User: The target is a cyclophilin TM1367-like domain-containing protein from Chloroflexota.

Target sequence: MTRIIIISSDSIQLEAELNDTATADAIWNTLPYEARGSTWGDELYFAIPEELNLDLENGQDVVEIGDLGYWPVGNAFCIFFGSTPASTDERPRPASPVTVVGKVLGDATRLREVRAGVLVYVNKKV

Starting nanobody, numbered sequentially along the chain: QVQLQESGGGLVQPGGSLRLSCAASGTDVSDNDVGWYRQAPGKERELVASIDGSDWTLYAESVEGRFTISRDNVKNTLYLQMNSLKPEDTAMYYCRDYGGRSWGQGTQVTVSS

A model of the two together, with the target as the first chain:
Amino acid sequence: MTRIIIISSDSIQLEAELNDTATADAIWNTLPYEARGSTWGDELYFAIPEELNLDLENGQDVVEIGDLGYWPVGNAFCIFFGSTPASTDERPRPASPVTVVGKVLGDATRLREVRAGVLVYVNKKV
Amino acid sequence: QVQLQESGGGLVQPGGSLRLSCAASGTDVSDNDVGWYRQAPGKERELVASIDGSDWTLYAESVEGRFTISRDNVKNTLYLQMNSLKPEDTAMYYCRDYGGRSWGQGTQVTVSS
Repeated sequence: MTRIIIISSDSIQLEAELNDTATADAIWNTLPYEARGSTWGDELYFAIPEELNLDLENGQDVVEIGDLGYWPVGNAFCIFFGSTPASTDERPRPASPVTVVGKVLGDATRLREVRAGVLVYVNKKV
Repeated sequence: QVQLQESGGGLVQPGGSLRLSCAASGTDVSDNDVGWYRQAPGKERELVASIDGSDWTLYAESVEGRFTISRDNVKNTLYLQMNSLKPEDTAMYYCRDYGGRSWGQGTQVTVSS
């Protein structure tokens, strides 16, 4: 079953595919919502309005450009589009391990145009 | 244009303290992720501490508990309070505004007997 979400702001709209993790299932069931985005290097993240309280599923401390993450520390949805302040090379490194819950379809580096504090909308594509 | 100007470095004895300042213009430290990096001679530049627009902070393991990053949004200034300094902390310290992809020119910290 393919689950596609739409991540949008005033300046950009991206599609992403959720994977089959239980964490991705939980995230899907919170949609739609809006949140204020924060940036941390080439990572856009925002708090999920509903506390998921999930443990890591195969937690990753290095991810790929375009990956979607669940960060338990902040109860946050994360989108990685390049290196972060924690990175030692070009690969994105979250501040602490995340569950990878999906991947952006297309070019995630378009998120470099998004500023911290922007409203982000997350919707199901049905 | 983003400009970052570090100050507050100097020579200090082991166990001493310094407070580094980074005055910013052309960017708003309250909106972007900003941080301190350091580079010792012959080594790669490394992250020391970062703070983002949500006031979330990250510290390098080697400085956690000894250093504190903070900012003053009215003065548009980033700070690094450095306590219990060790010779290993000797380096050029840089502030960085990740959103503007800018670095300061650096301020030297030397910890020596």

Advisor: All the structures and binding effects discussed here are predicted by computation, and none is measured.

User: What does D31E do in the nanobody's CDR1?

Advisor: Predicted affinity is essentially unchanged, so Asp31 stays. It only grazes the target's Ala116, and the longer glutamate does the same, keeping the charge without finding a new partner.

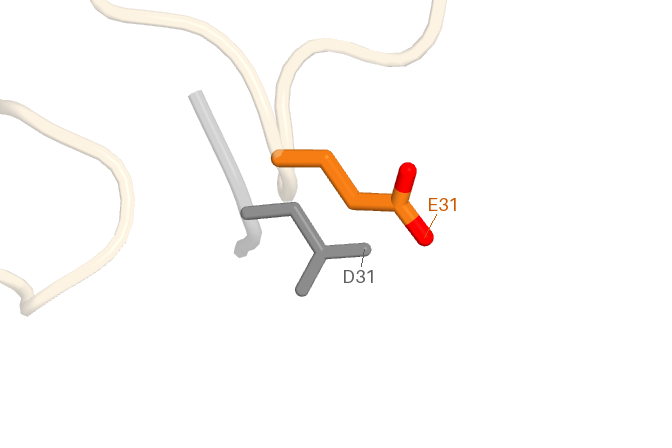
D31E, with no target residue near enough to draw; close-ups show the old side chain in gray, the new one in orange and target residues in blue. Dashes in these pictures mark polar contacts in a single prediction; a bond that most other predictions lack is treated as absent in the text.

User: What about R101T, in CDR3?

Advisor: This variant ranks far lower and is dropped. Arg101 forms a salt bridge with the target's Asp42, despite lying near the similarly charged Arg112. With threonine, the complex cannot be modelled reliably. A short, neutral side chain cannot replace that bridge, which probably matters more than any repulsion from Arg112.

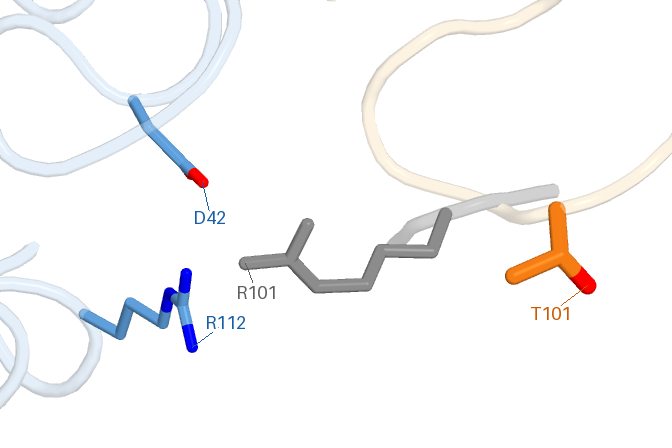
R101T with the target's Asp42 and Arg112.

User: How does D52Y fare in CDR2?

Advisor: It scores below the starting design, so Asp52 is kept. The aspartate hydrogen-bonds to the target's Tyr45, whereas the tyrosine variant has no dependable binding geometry. The ring may be too bulky for a spot occupied by a short polar group.

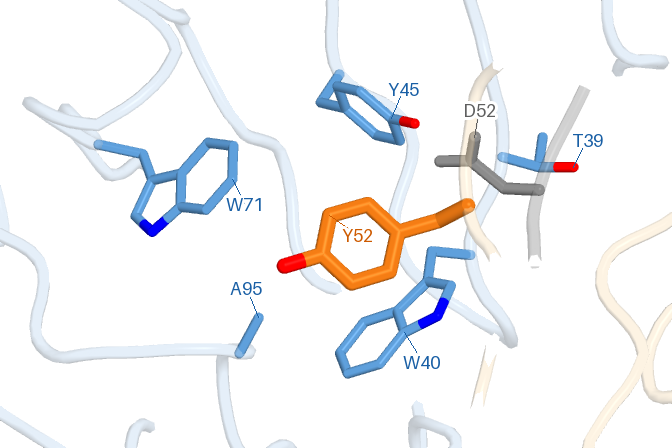
D52Y with the target's Thr39, Trp40, Tyr45, Trp71 and Ala95.

User: And D33T, in CDR1?

Advisor: Predicted affinity is higher, and this variant becomes the current lead. Asp33 rests against the target's Trp40 and hydrogen-bonds to the backbone of Gly41. Threonine keeps both interactions, adds a hydrogen bond to the Thr39 backbone and fits against Gly41 and Pro85. Its hydroxyl and methyl group seem well matched to a patch that mixes exposed backbone with nonpolar surface.

Elsewhere, the binder's Asp31 gains a salt bridge to the target's Arg115, while its Ser50 and Asp52 settle against Pro85 and Trp40, respectively.

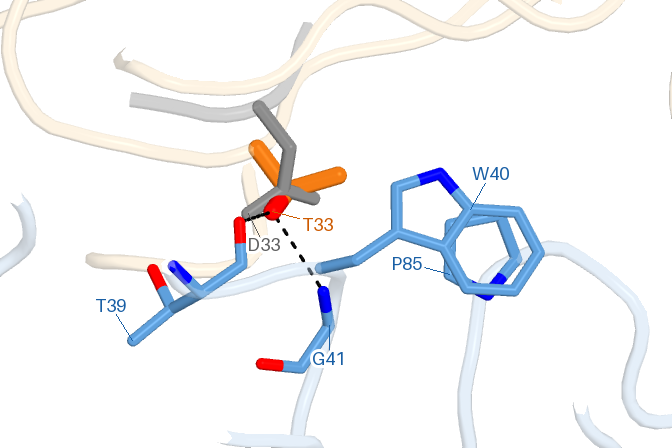
D33T with the target's Thr39, Trp40, Gly41 and Pro85.

User: What happens with S50T, in CDR2?

Advisor: It ranks level with the current lead, which keeps Ser50. Either side chain hydrogen-bonds to the target's Trp40 and touches Pro85. The binder's Leu58 gains contact with Ala95, but its Asp31 loses the bridge to Arg115 and its Thr33 eases away from Gly41 and Pro85. The extra methyl appears to be accommodated without net benefit.

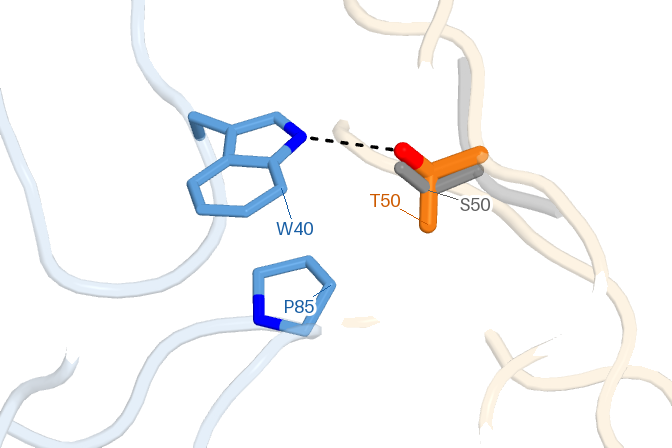
S50T with the target's Trp40 and Pro85.

User: How about Y98W, in CDR3?

Advisor: The variant scores above the current lead and replaces it, now carrying D33T/Y98W. Both aromatic side chains lie against the target's Gly41, Thr84 and Pro85, but the backbone hydrogen bond moves from Thr84 with tyrosine to Ser83 with tryptophan. The broader indole ring plausibly covers these loops better while still offering a hydrogen-bond donor.

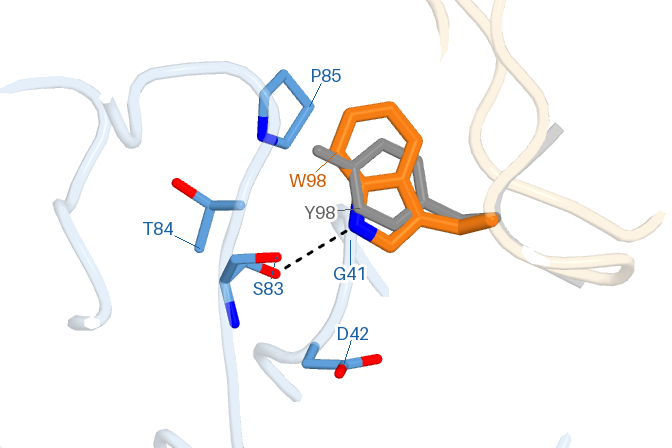
Y98W with the target's Gly41, Asp42, Ser83, Thr84 and Pro85.

User: What does T33S do?

Advisor: It ranks lower, and Thr33 remains. Serine preserves the hydrogen bonds to the target's backbone at Thr39 and Gly41 and still touches Trp40, but the close fit against Gly41 and Pro85 disappears. Since serine is threonine without the methyl, this suggests that the methyl contributes useful packing.

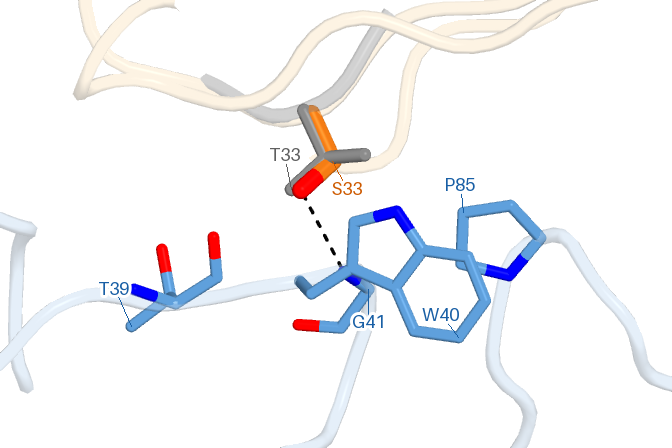
T33S with the target's Thr39, Trp40, Gly41 and Pro85.

User: And D31S?

Advisor: Predicted affinity hardly moves, so the current lead stands. In this comparison, aspartate and serine both just brush the target's Ala116. The bridge from Asp31 to the target's Arg115 appears only in some models, and removing the charge at no evident cost suggests that it counts for little.

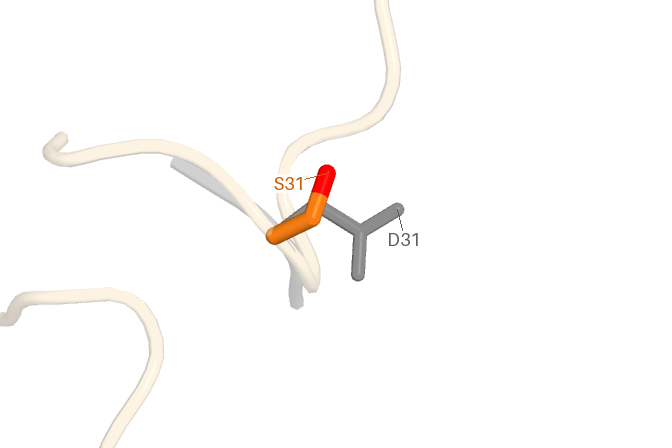
D31S, with no target residue within drawing range.

User: What is the effect of W98M?

Advisor: Methionine scores below tryptophan, so Trp98 stays. It still reaches the target's Gly41, Thr84 and Pro85, but the hydrogen bond to the Ser83 backbone is gone, and the binder's Thr33 no longer sits snugly against Gly41. Hydrophobicity alone seems insufficient here, with a flat ring bearing a donor fitting better than a flexible chain.

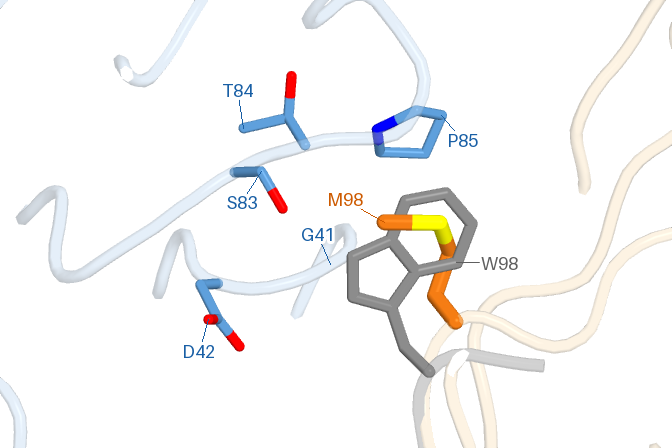
W98M with the target's Gly41, Asp42, Ser83, Thr84 and Pro85.

User: How does W56T, in CDR2, compare?

Advisor: Predicted affinity is much lower, and the mutation is discarded. Trp56 nestles against the target's Trp40, Trp71 and Ala95, while threonine makes no lasting contact with the target. The binder's Thr33 also loses its hydrogen bond to the Thr39 backbone. The large ring probably anchors CDR2 on an aromatic patch that a small side chain cannot span.

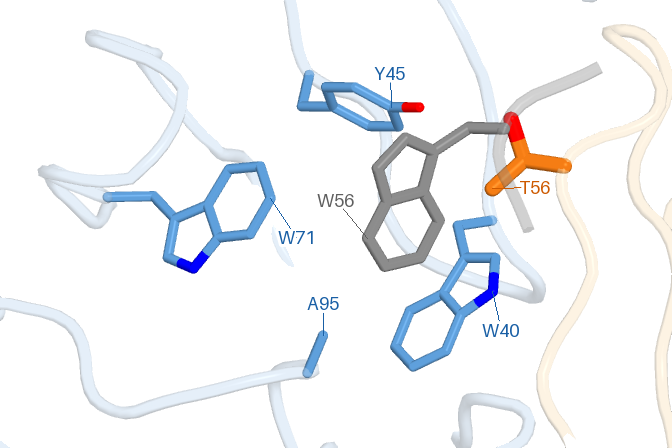
W56T with the target's Trp40, Tyr45, Trp71 and Ala95.

User: What about D52T?

Advisor: This one ranks below the current lead and is set aside. Threonine still touches the target's Trp40 but lacks the aspartate's hydrogen bond to Tyr45. The bonds from the binder's Thr33 to the Thr39 backbone and from its Ser54 to Ser38 vanish too. Threonine's hydroxyl may not reach far enough to support this polar network.

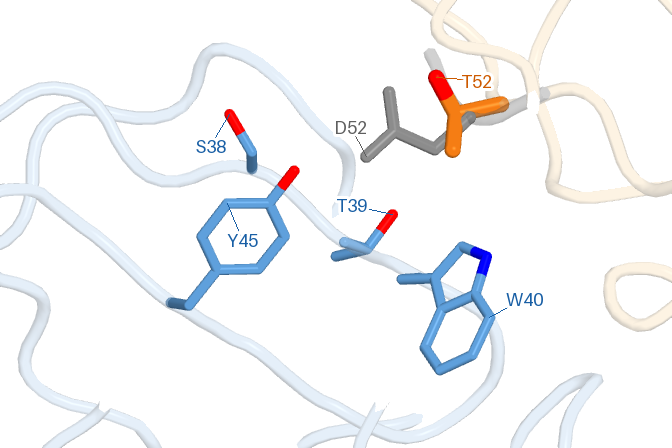
D52T with the target's Ser38, Thr39, Trp40 and Tyr45.

User: And D52N?

Advisor: It ranks higher, making D33T/D52N/Y98W the current lead. Asparagine retains the contact with the target's Trp40 and the hydrogen bond to Tyr45, and adds a bond to the Thr39 backbone. It is nearly the same shape as aspartate, but its amide can donate hydrogen bonds as well as accept them, which likely suits a nearby backbone carbonyl.

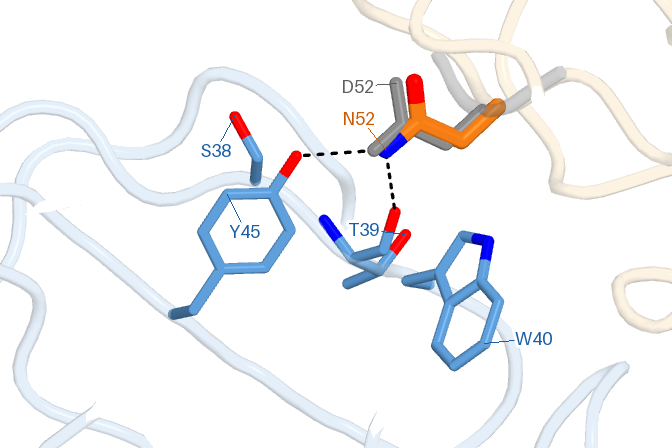
D52N with the target's Ser38, Thr39, Trp40 and Tyr45.

User: What does L58Q do in CDR2?

Advisor: Predicted affinity is lower, so Leu58 is retained. Both side chains touch the target's Trp40, and the contacts alone do not explain the difference. A nonpolar leucine may simply be a better neighbour for that ring than a polar amide.

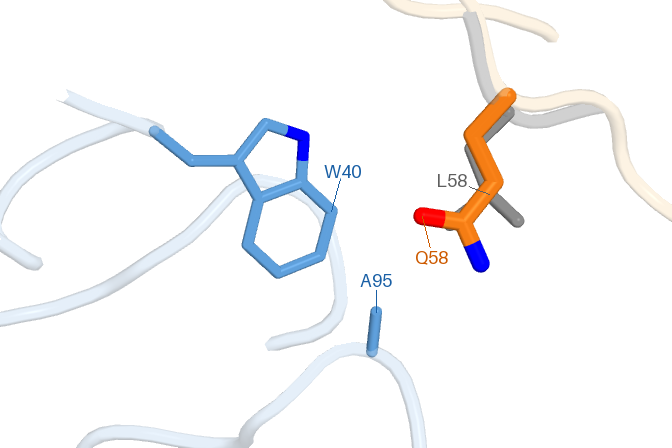
L58Q with the target's Trp40 and Ala95.

User: How does N52E turn out?

Advisor: It scores below the current lead, which keeps Asn52. Glutamate still meets the target's Trp40 and bonds to Tyr45, but gives up the hydrogen bond to the Thr39 backbone. The binder also loses Thr33's contact with Trp40, Ser54's bond to Ser38 and a bond from framework Tyr37 to the Pro85 backbone. Longer than asparagine and without its donor, glutamate probably unsettles the surrounding fit.

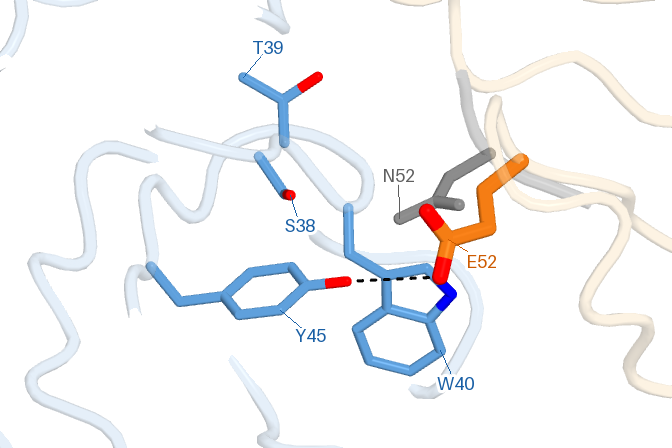
N52E with the target's Ser38, Thr39, Trp40 and Tyr45.

User: What about S54N, in CDR2?

Advisor: The two designs rank about equally, and Ser54 stays. Asparagine makes the same hydrogen bond to the target's Ser38. The binder's Leu58 picks up contact with Pro85 and Ala86, while its Thr33 and Tyr37 lose their bonds to the backbone of Thr39 and Pro85, respectively. These shifts may roughly cancel.

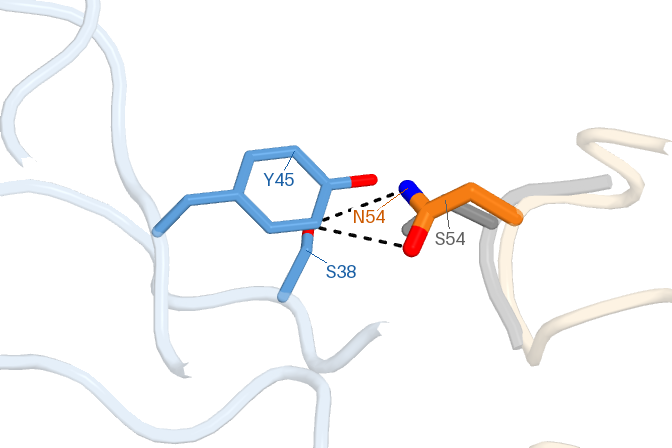
S54N with the target's Ser38 and Tyr45.

User: And S50G?

Advisor: There is no appreciable change in predicted affinity, so the current lead holds. Ser50 touches the target's Pro85, whereas glycine has no persistent contact. The binder's Leu58 now meets Pro85 and Ala86, perhaps compensating, although its Tyr37 loses the bond to the Pro85 backbone and its Arg96 loses one to Ser83. The serine side chain appears dispensable.

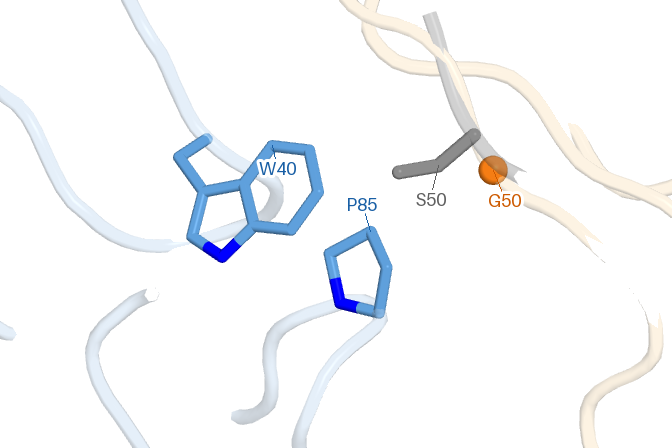
S50G with the target's Trp40 and Pro85.

User: What happens with T33K?

Advisor: The variant scores far below the current lead and is not kept. Thr33 fits among the target's Trp40, Gly41 and Pro85 while bonding to the backbone of Thr39 and Gly41. With lysine, no trustworthy arrangement of the complex emerges. A long, positively charged chain is probably a poor match for so confined a site.

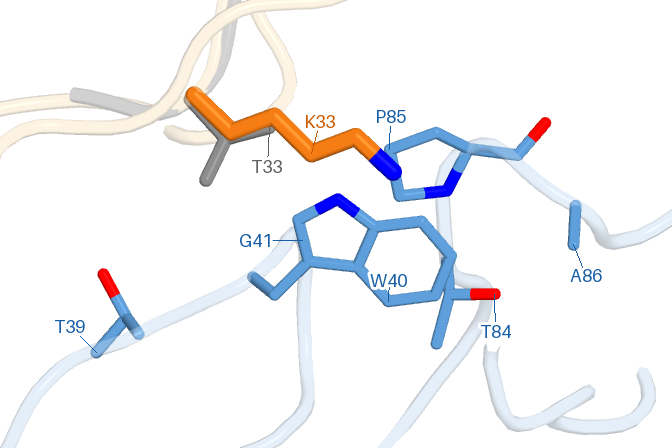
T33K, overlaid on the earlier design's pose, with the target's Thr39, Trp40, Gly41, Thr84, Pro85 and Ala86.

User: How does D28T, in CDR1, fare?

Advisor: It ranks alongside the current lead, and Asp28 is left in place. Neither side chain engages the target consistently, which fits a position outside the binding surface.

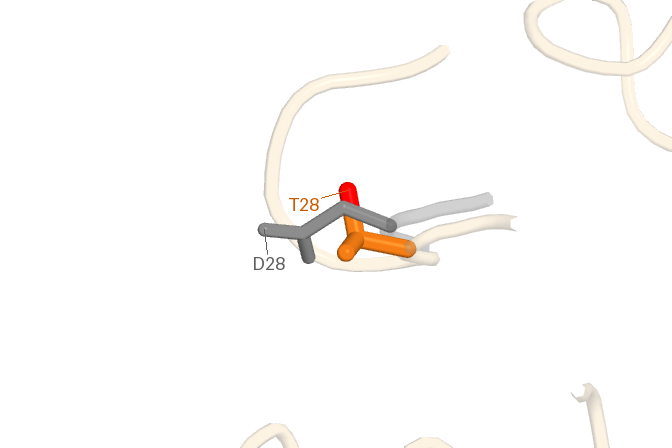
D28T, with no target residue close enough to show.

User: And S50I?

Advisor: Predicted affinity is far lower, so Ser50 remains. Serine sits against the target's Pro85, while the isoleucine variant cannot be placed on the target with any certainty. Because glycine and threonine are both tolerated, the likely problem is that isoleucine is too large for the gap.

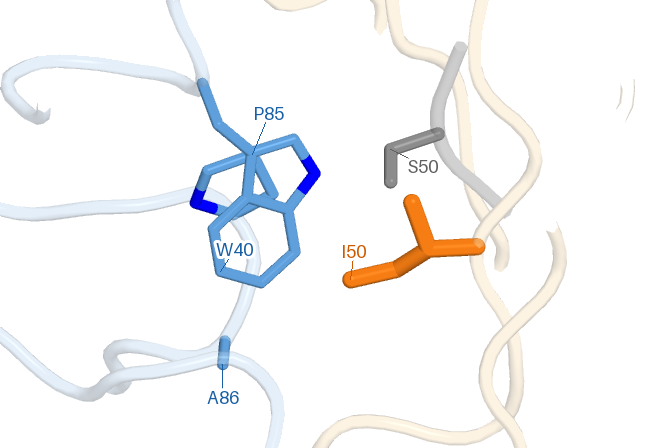
S50I with the target's Trp40, Pro85 and Ala86.

User: Which design is best overall?

Advisor: The D33T/D52N/Y98W variant, which ranks far above the starting nanobody and has a confidently predicted interface.

Final sequence: QVQLQESGGGLVQPGGSLRLSCAASGTDVSDNTVGWYRQAPGKERELVASINGSDWTLYAESVEGRFTISRDNVKNTLYLQMNSLKPEDTAMYYCRDWGGRSWGQGTQVTVSS

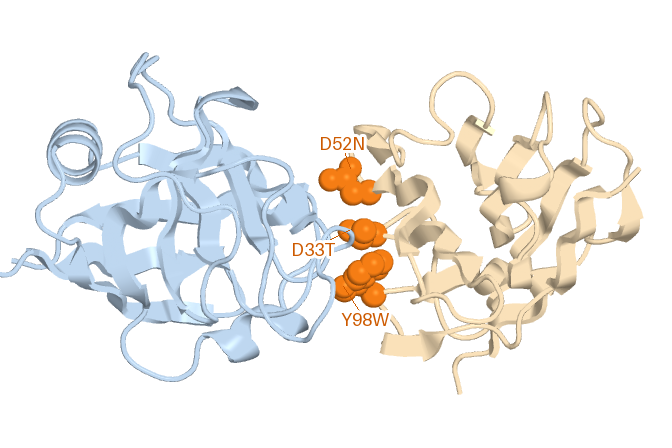
The whole final complex, with the target in pale blue, the binder in pale orange and the side chains that differ from the start as orange spheres.

User: What does this target want from a binder?

Advisor: The predictions favor a binder that surrounds the target's Trp40 and Pro85 with close packing and hydrogen-bonds to the exposed backbone nearby. Large aromatics suit binder positions 56 and 98, with Trp56 against the target's Trp40, Trp71 and Ala95, and Trp98 across Gly41, Thr84 and Pro85, bonded to the Ser83 backbone. The binder's Arg101 supplies a long, positive side chain for the target's Asp42, and nonpolar leucine is preferred to glutamine at binder position 58.

Compact polar side chains do best at binder positions 33 and 52. Threonine at 33 combines backbone hydrogen bonds with a methyl for packing, and asparagine at 52 links the target's Tyr45 and Thr39 backbone. Binder position 50 should stay small, position 54 accepts serine or asparagine as a partner for the target's Ser38, and positions 28 and 31 are indifferent to the substitutions tried.

The largest predicted losses come from replacing the binder's Trp56 or Arg101 with a short side chain, or from placing lysine at 33 or isoleucine at 50. The predictions also disfavor serine at 33, methionine at 98, and tyrosine, threonine or glutamate at 52, where both reach and hydrogen-bonding ability seem to matter.